# Designing a nanobody against a PH domain-containing protein

The target is a PH domain-containing protein from Inquilinus limosus MP06.

Target sequence: MPDFKHTPEQARAAWVAALRSDAYQQSQGALRDVNYHTEKSSFCCLGVACDVFLKLEGRGEWDCDDYFVVGDYDSSTALPDPVAEWLGLSSSLGRLTEEIDYNSIRVARDLTDLNDSAKYSFGDIADLIEGGKVALSHIPARNQ

Starting nanobody, numbered sequentially along the chain: EVQLVESGGGLVQAGGSLRLSCVASGIIDNIDFMAWYRQPPGNERDWVATIIADDTTYADSVKGRFTVSRDNAKNTLYLQMNSLEPEDTATYYCWDLLYDIWGQGTLVTVSS

The predicted pose of the binder on its target:
């Protein structure tokens, strides 16, 4: 894989900053959702990560169906593998280190559950990422 | 209205120093998520440095020689360039990533 310009720690810091900013409107389900009437875009928390990847690494693109495409990888609902690797995540859905109970009988296991079902705000999700609550993976390039 | 304005470019001899400024205004009311790029003559824009809140990252080619700093009171981003080399000759741009706004650029020429 090509070298990334930023370390996973820097990538996650950028993602947190973007989630805390007013630049991205939150939505649920897909990575990106374009309102055809207003032409404004909204994003789930993973979609914000994809857009930050595009800006910081100069790689990838949103296609006409709102898939995020990086080389041979694409997705409309989860992180393409290169984006998950860039962030140092163990999962393309942002698996949590521990399940989170968000009502009397339901749990969230990943960031998609938090964003889509538990209706966590981007600020809440940013706090979890910064607090080490999203499961990380080893990053072989860092040890090489 | 112009929202990012770079300045401080000019002619300098190899081994010299320059400090570039990037003043933000309008919709850009903070400079927490910014980058410096440069475009050498006849080439594409190359990444130089990124600032994310208080964290800075540099391209390998400038690491140790260039330093990003900012003055939030003046809404101004700085690029201190030391030990300049002829290959640093380029037009330097600042970029606000959140709003996707570029400045007009400032030319730096490093003579041998």
């Amino acid at each position: 894989m090509p070298d990334f310009k930023h370390t996973p720690e820097q990538a996650r810091a950028a993602w947190v900053a973007a989630l805390r900013s007013d630049a991205y409107q939150q939505s649920q389900g897909a990575l990106r959702d374009v309102n055809y009437h207003t032409e404004k875009s909204s994003f789930c928390c993973l979609g914000v990560a994809c857009d930050v990847f595009l800006k910081l690494e100069g790689r990838g693109e949103w296609d006409c169906d709102d898939y995020f495409v990086v080389g041979d990888y694409d997705s409309s609902t989860a992180l393409p593998d290169p984006v998950a690797e860039w962030l140092g995540l163990s999962s393309s859905l942002g698996r949590l280190t521990e399940e989170i109970d968000y009502n009397s009988i339901r749990v969230a296991r990943d960031l998609t559950d938090l964003n889509d079902s538990a209706k966590y705000s981007f600020g809440d999700i940013a706090d979890l990422i910064e607090g080490g609550k999203v499961a990380l993976s080893h990053i072989p390039a860092r040890n090489q | 209205e112009v929202q990012l304005v770079e300045s401080g470019g000019g002619l300098v001899q190899a081994g010299g120093s320059l400090r570039l400024s990037c003043v933000a205004s309008g919709i850009i009311d903070n400079i927490d998520f910014m980058a410096w790029y440069r475009q050498p003559p006849g080439n594409e824009r190359d990444w130089v440095a990124t600032i994310i809140a208080d964290d800075t990252t540099y391209a390998d080619s400038v690491k140790g020689r260039f330093t990003v700093s900012r003055d939030n009171a003046k809404n101004t981003l700085y690029l201190q360039m030391n030990s300049l080399e002829p290959e640093d000759t380029a037009t330097y741009y600042c970029w606000d990533l959140l709003y996707d706004i570029w400045g007009q650029g400032t030319l730096v020429t490093v003579s041998s």

All structures and outcomes here are computed predictions, and none has been measured in an experiment.

1. The first candidate is I52V/L98Y. Binder Ile52, in CDR2, rests against target Ala13, Ala14 and Leu56, while Leu98, in CDR3, meets target Ala18. In predicted binding, the advantage goes to the starting design, which stays. The variant cannot be placed reliably on the target, and either the smaller valine or the bulkier tyrosine could be responsible.

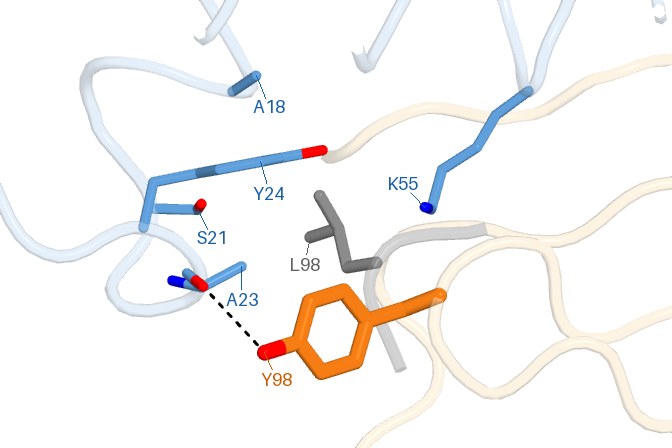
L98Y near target Ala18, Tyr24 and Lys55, with the old side chain gray, the new one orange and target residues blue. These views use one predicted model apiece and draw its polar contacts as dashes; the text follows the consensus of the predictions, so the two can differ.

2. T50Y/L97Q replaces CDR2's Thr50, which hydrogen-bonds to target His6, and CDR3's Leu97, which touches target Lys55 and Leu56 and makes a backbone hydrogen bond to that lysine. The pair is predicted to reduce affinity and is dropped. No dependable binding mode emerges. Crowding at 50 and lost nonpolar contact at 97 are both plausible causes.

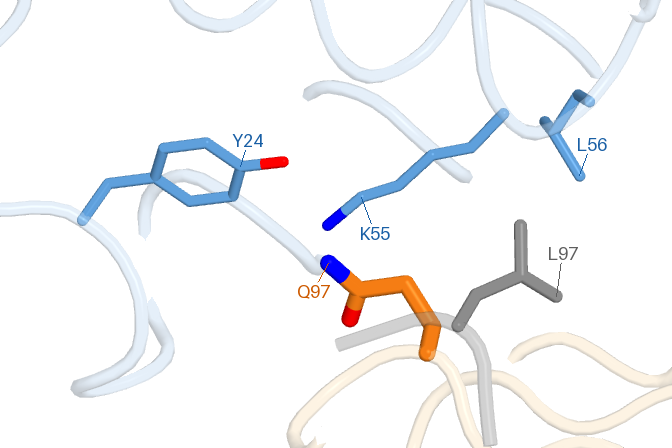
L97Q laid onto the earlier design's pose, beside target Tyr24, Lys55 and Leu56.

3. W95F shrinks the CDR3 aromatic that lies against target Lys55. With this mutation, modelled binding is compromised, so Trp95 stays. The complex is uncertain, but a single ring may cover the lysine's long hydrocarbon stem less well than tryptophan does.

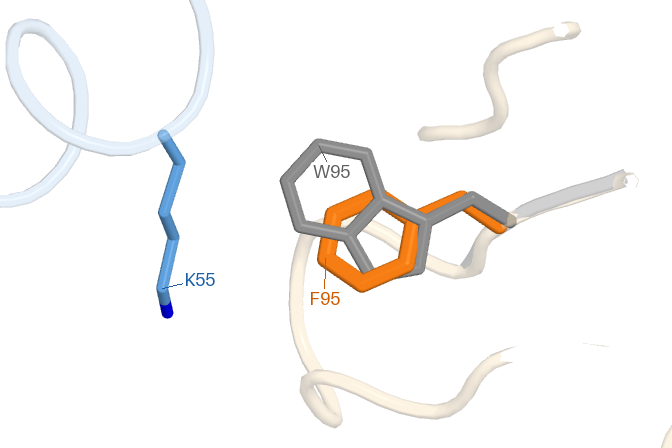
W95F beside target Lys55.

4. L98Y now comes alone, changing the binder leucine that meets target Ala18. In the model it appears to impair binding, and Leu98 is kept. The variant has no trustworthy placement. A rigid, polar-tipped ring perhaps fits this helical surface less easily than leucine.

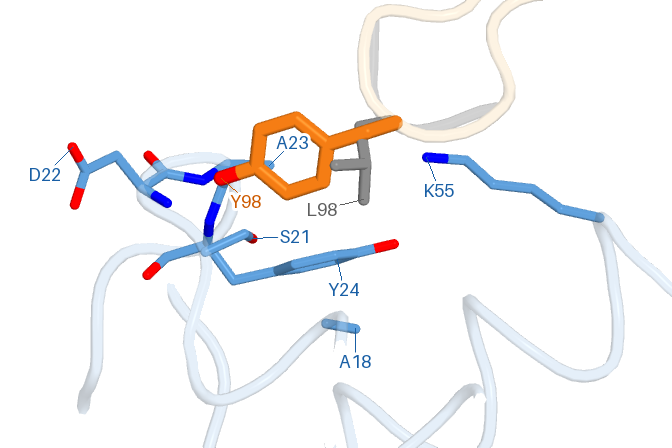
L98Y laid onto the earlier design's pose, near target Ala18, Ser21, Asp22 and Ala23.

5. T57L replaces the CDR2 threonine that hydrogen-bonds to target Gln10. Were the binder to take it on, the expected result would be weaker binding, so the starting design stands. The new contacts are uncertain, but leucine has no hydroxyl with which to keep that bond, a likely cost.

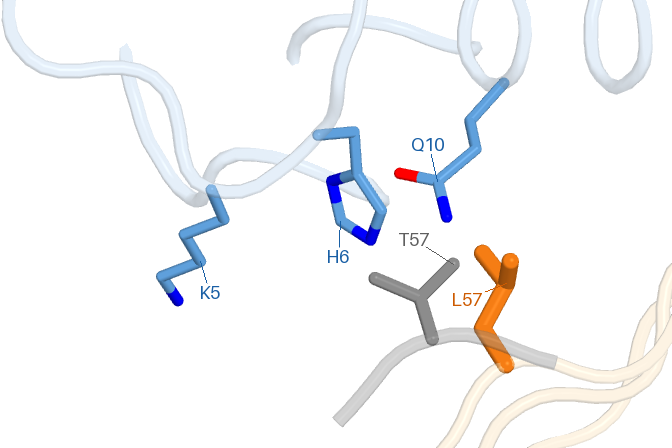
T57L near target Lys5, His6 and Gln10.

6. D55T/T57S changes two CDR2 neighbours of target Gln10: Asp55 leans against it and Thr57 hydrogen-bonds to it. Against the starting design, predicted binding favors the variant, which becomes the best design so far. Thr55 both touches and hydrogen-bonds to Gln10, Ser57 keeps its bond, and binder Thr56 adds one through its backbone. This richer network around the glutamine probably explains the gain, though neither mutation can be credited alone.

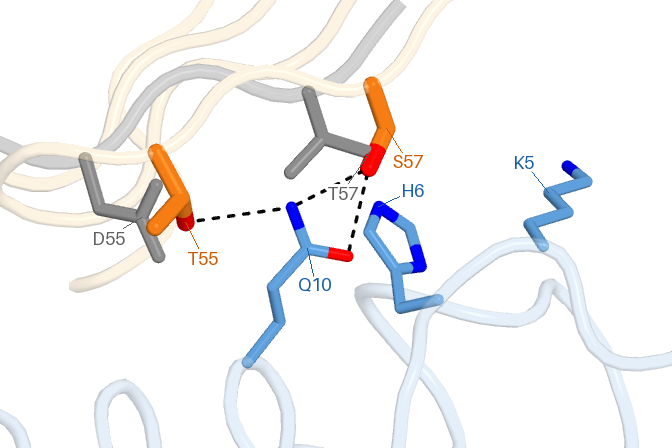
D55T/T57S near target Lys5, His6 and Gln10.

7. S57Y puts an aromatic ring in place of the binder serine bonded to target Gln10. This is predicted to be a strongly affinity-reducing change, and Ser57 stays. No convincing complex is found. Tyrosine has a hydroxyl too, but probably holds it too far from the backbone to serve the same partner.

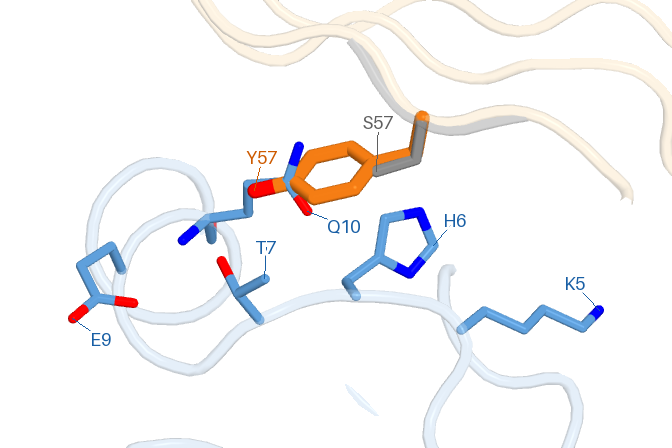
S57Y laid onto the earlier design's pose, near target His6, Thr7, Glu9 and Gln10.

8. S57D exchanges the same serine, with its bond to target Gln10, for a short acidic residue. If it were adopted, binding would be expected to suffer badly, so it is set aside. The binder's placement is again unreliable. Charged aspartate cannot donate a side-chain hydrogen bond and is costly to remove from water, either of which could matter.

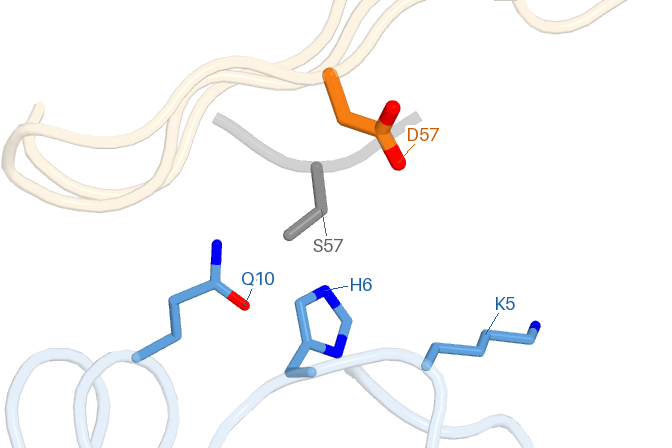
S57D near target Lys5, His6 and Gln10.

9. F33Y adds a hydroxyl to the CDR1 ring that, in the best design so far, contacts target Ala14 and Ala17. As modelled, it greatly enhances binding and is carried forward. Tyr33 keeps only the Ala17 contact, while binder Trp95, Leu98 and Asp100 gain contacts with target Leu56, Ala17 and Lys55, respectively. Binder Ile52 leaves target Ala13 and Ala14, and binder Thr56 loses its backbone bond. The hydroxyl shows no hydrogen bond to the target, so the benefit may come from a shift that seats CDR3 more closely.

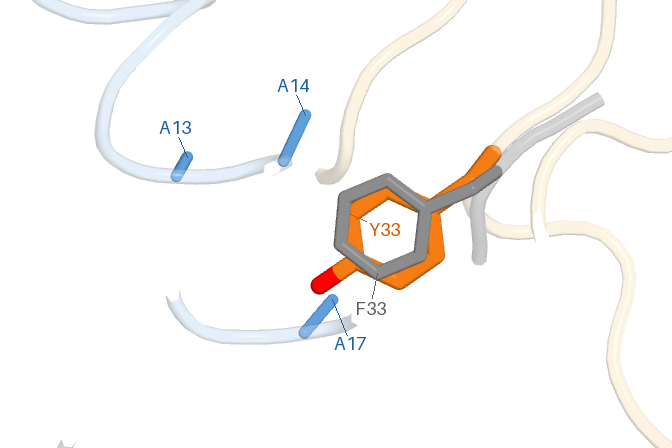
F33Y beside target Ala13, Ala14 and Ala17.

10. A53E/T55D places two acids in CDR2, where Ala53 has no consistent target contact and Thr55 touches and hydrogen-bonds to target Gln10. The computed result is a loss of affinity, and neither mutation is kept. Glu53 finds no steady partner, Asp55 touches Gln10 without the hydrogen bond, and binder Ile52 loses a contact with target His6. The missing bond is a reasonable explanation, although the charge at 53 may contribute.

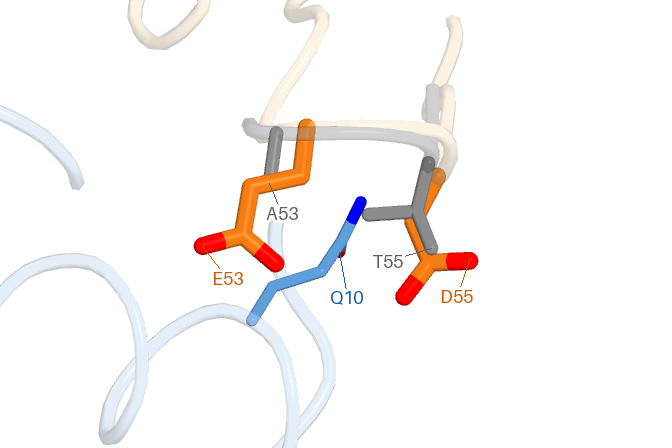
A53E/T55D with target Gln10.

11. T56N alters a CDR2 threonine that now only grazes target Gln10. In predicted binding, the best design so far has the advantage and is retained. Asn56 is just as peripheral, and binder Tyr33 gains contact with target Ala14. These contacts do not explain the decline.

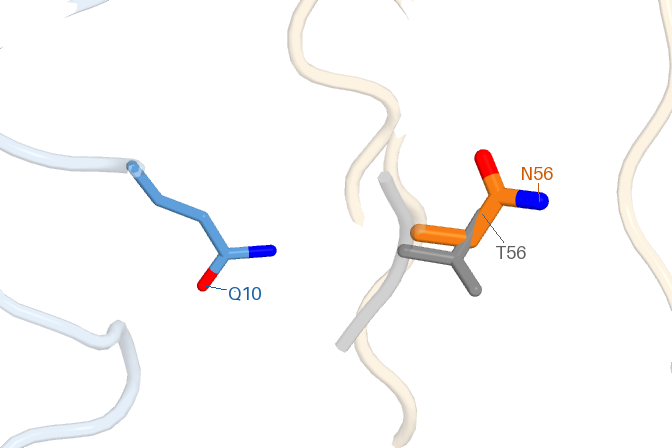
T56N with target Gln10.

12. Y33D/L98G replaces binder Tyr33, which rests on target Ala17, and binder Leu98, which covers target Ala17 and Ala18. The combination is predicted to reduce affinity sharply and is discarded. No reliable arrangement remains. Both mutations remove nonpolar surface that presumably suits the alanine methyl groups, but their shares cannot be separated.

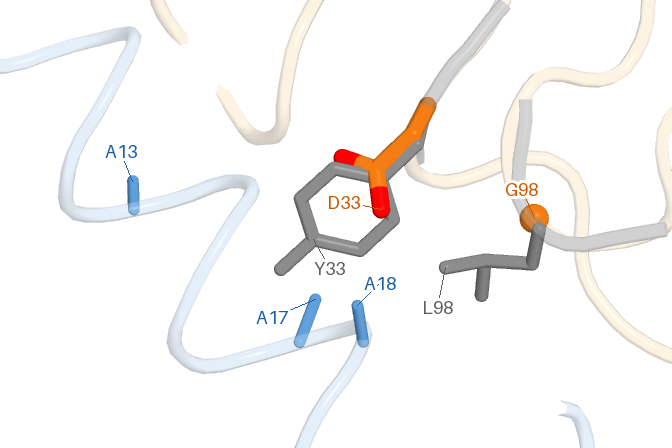
Y33D/L98G laid onto the earlier design's pose, near target Ala13, Ala17 and Ala18.

13. S57G removes the binder serine's side chain, which hydrogen-bonds to target Gln10. With this change, predicted binding is severely compromised, so serine remains. Gly57 hardly reaches Gln10, although binder Thr56 regains its backbone bond to it. That bond apparently cannot replace the hydroxyl's, and glycine may also loosen the loop.

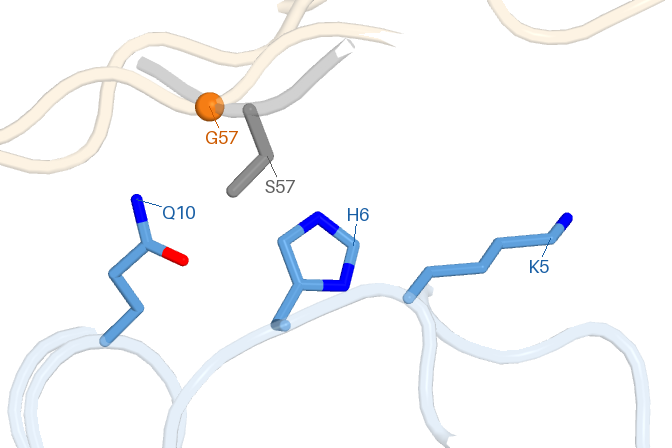
S57G near target Lys5, His6 and Gln10.

14. S57N/D100N introduces amides at binder Ser57, bonded to target Gln10, and at CDR3's Asp100, which lies against target Lys55. In the model the pair impairs binding greatly, and it is not kept. Asn57 still hydrogen-bonds to Gln10 and Asn100 still touches Lys55, so the contacts give no clear reason. Extra bulk at 57, or the loss of a negative charge beside the lysine, could be responsible.

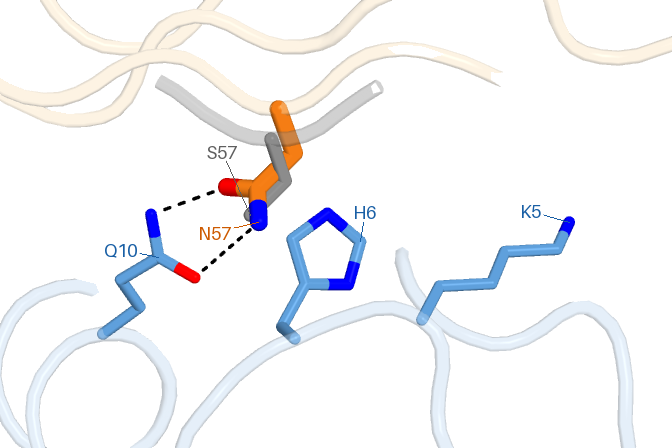
S57N near target Lys5, His6 and Gln10.

15. L97Q, this time alone, replaces the CDR3 leucine lying against target Lys55 and Leu56. Were the binder to take it on, the predicted result would be a large loss of binding, so Leu97 stays. Gln97 keeps the Leu56 contact but loses Lys55. A polar amide probably matches the hydrocarbon portions of these side chains poorly.

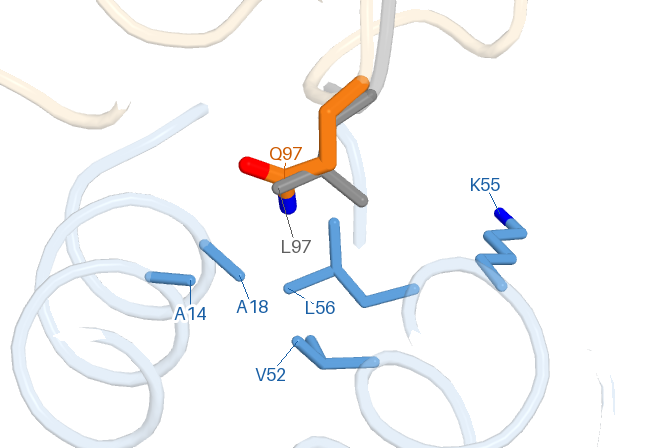
L97Q near target Ala14, Ala18, Val52, Lys55 and Leu56.

16. L97F swaps that same binder leucine, in contact with target Lys55 and Leu56, for an aromatic residue. Against the best design so far, the advantage in predicted binding goes to the variant, which is adopted. Phe97 keeps both contacts and makes a backbone hydrogen bond to Lys55, as Leu97 does in the starting design. Binder Ile52 regains target Ala13 and Ala14 while leaving His6, and binder Trp95 loses target Leu56. The larger nonpolar ring may fill this site better and position the backbone for bonding.

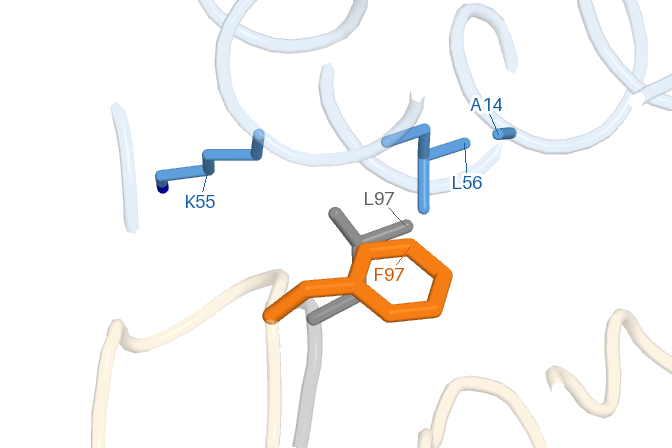
L97F beside target Ala14, Lys55 and Leu56.

The best design overall carries F33Y/D55T/T57S/L97F and is predicted to bind far better than the start, with a confidently modelled interface.

Final sequence: EVQLVESGGGLVQAGGSLRLSCVASGIIDNIDYMAWYRQPPGNERDWVATIIADTTSYADSVKGRFTVSRDNAKNTLYLQMNSLEPEDTATYYCWDFLYDIWGQGTLVTVSS

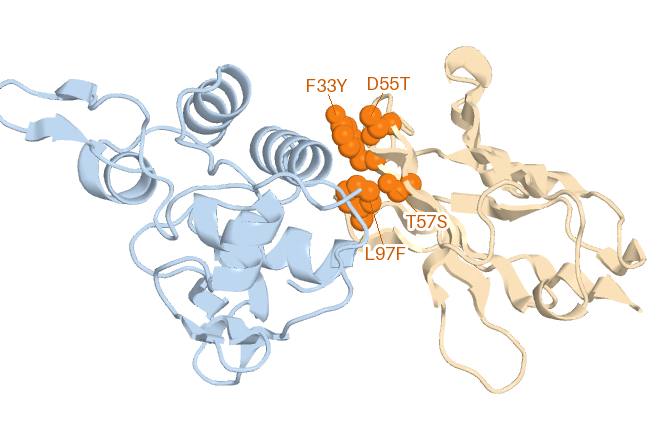
The whole final complex, with the target pale blue, the binder pale orange and side chains that differ from the start as orange spheres.

The predictions favor small hydroxyl side chains around target Gln10, supplied by binder Thr55 and Ser57. Position 57 is especially selective: leucine, tyrosine, aspartate and glycine each lower predicted affinity. Nearby, binder Thr50 hydrogen-bonds to target His6, and framework Trp47 rests against target Lys5 and His6.

On the target's helical alanines, the predictions favor nonpolar and aromatic cover. Binder Ile52 meets target Ala13 and Ala14, Tyr33 meets Ala17, and Leu98 spans Ala17 and Ala18, with binder Tyr99 reaching target Asp22 and Ala23 in the adjoining loop. Shape seems to matter, since tyrosine is preferred to phenylalanine at 33, but leucine to tyrosine at 98.

Around target Lys55 and Leu56, they favor large nonpolar rings, with tryptophan at binder position 95 and phenylalanine at 97. They argue against a smaller ring at 95, glutamine at 97 and asparagine at binder position 56. The cases against adding acids at 33, 53 or 55, and against neutralizing Asp100, are less certain because they rest on paired mutations.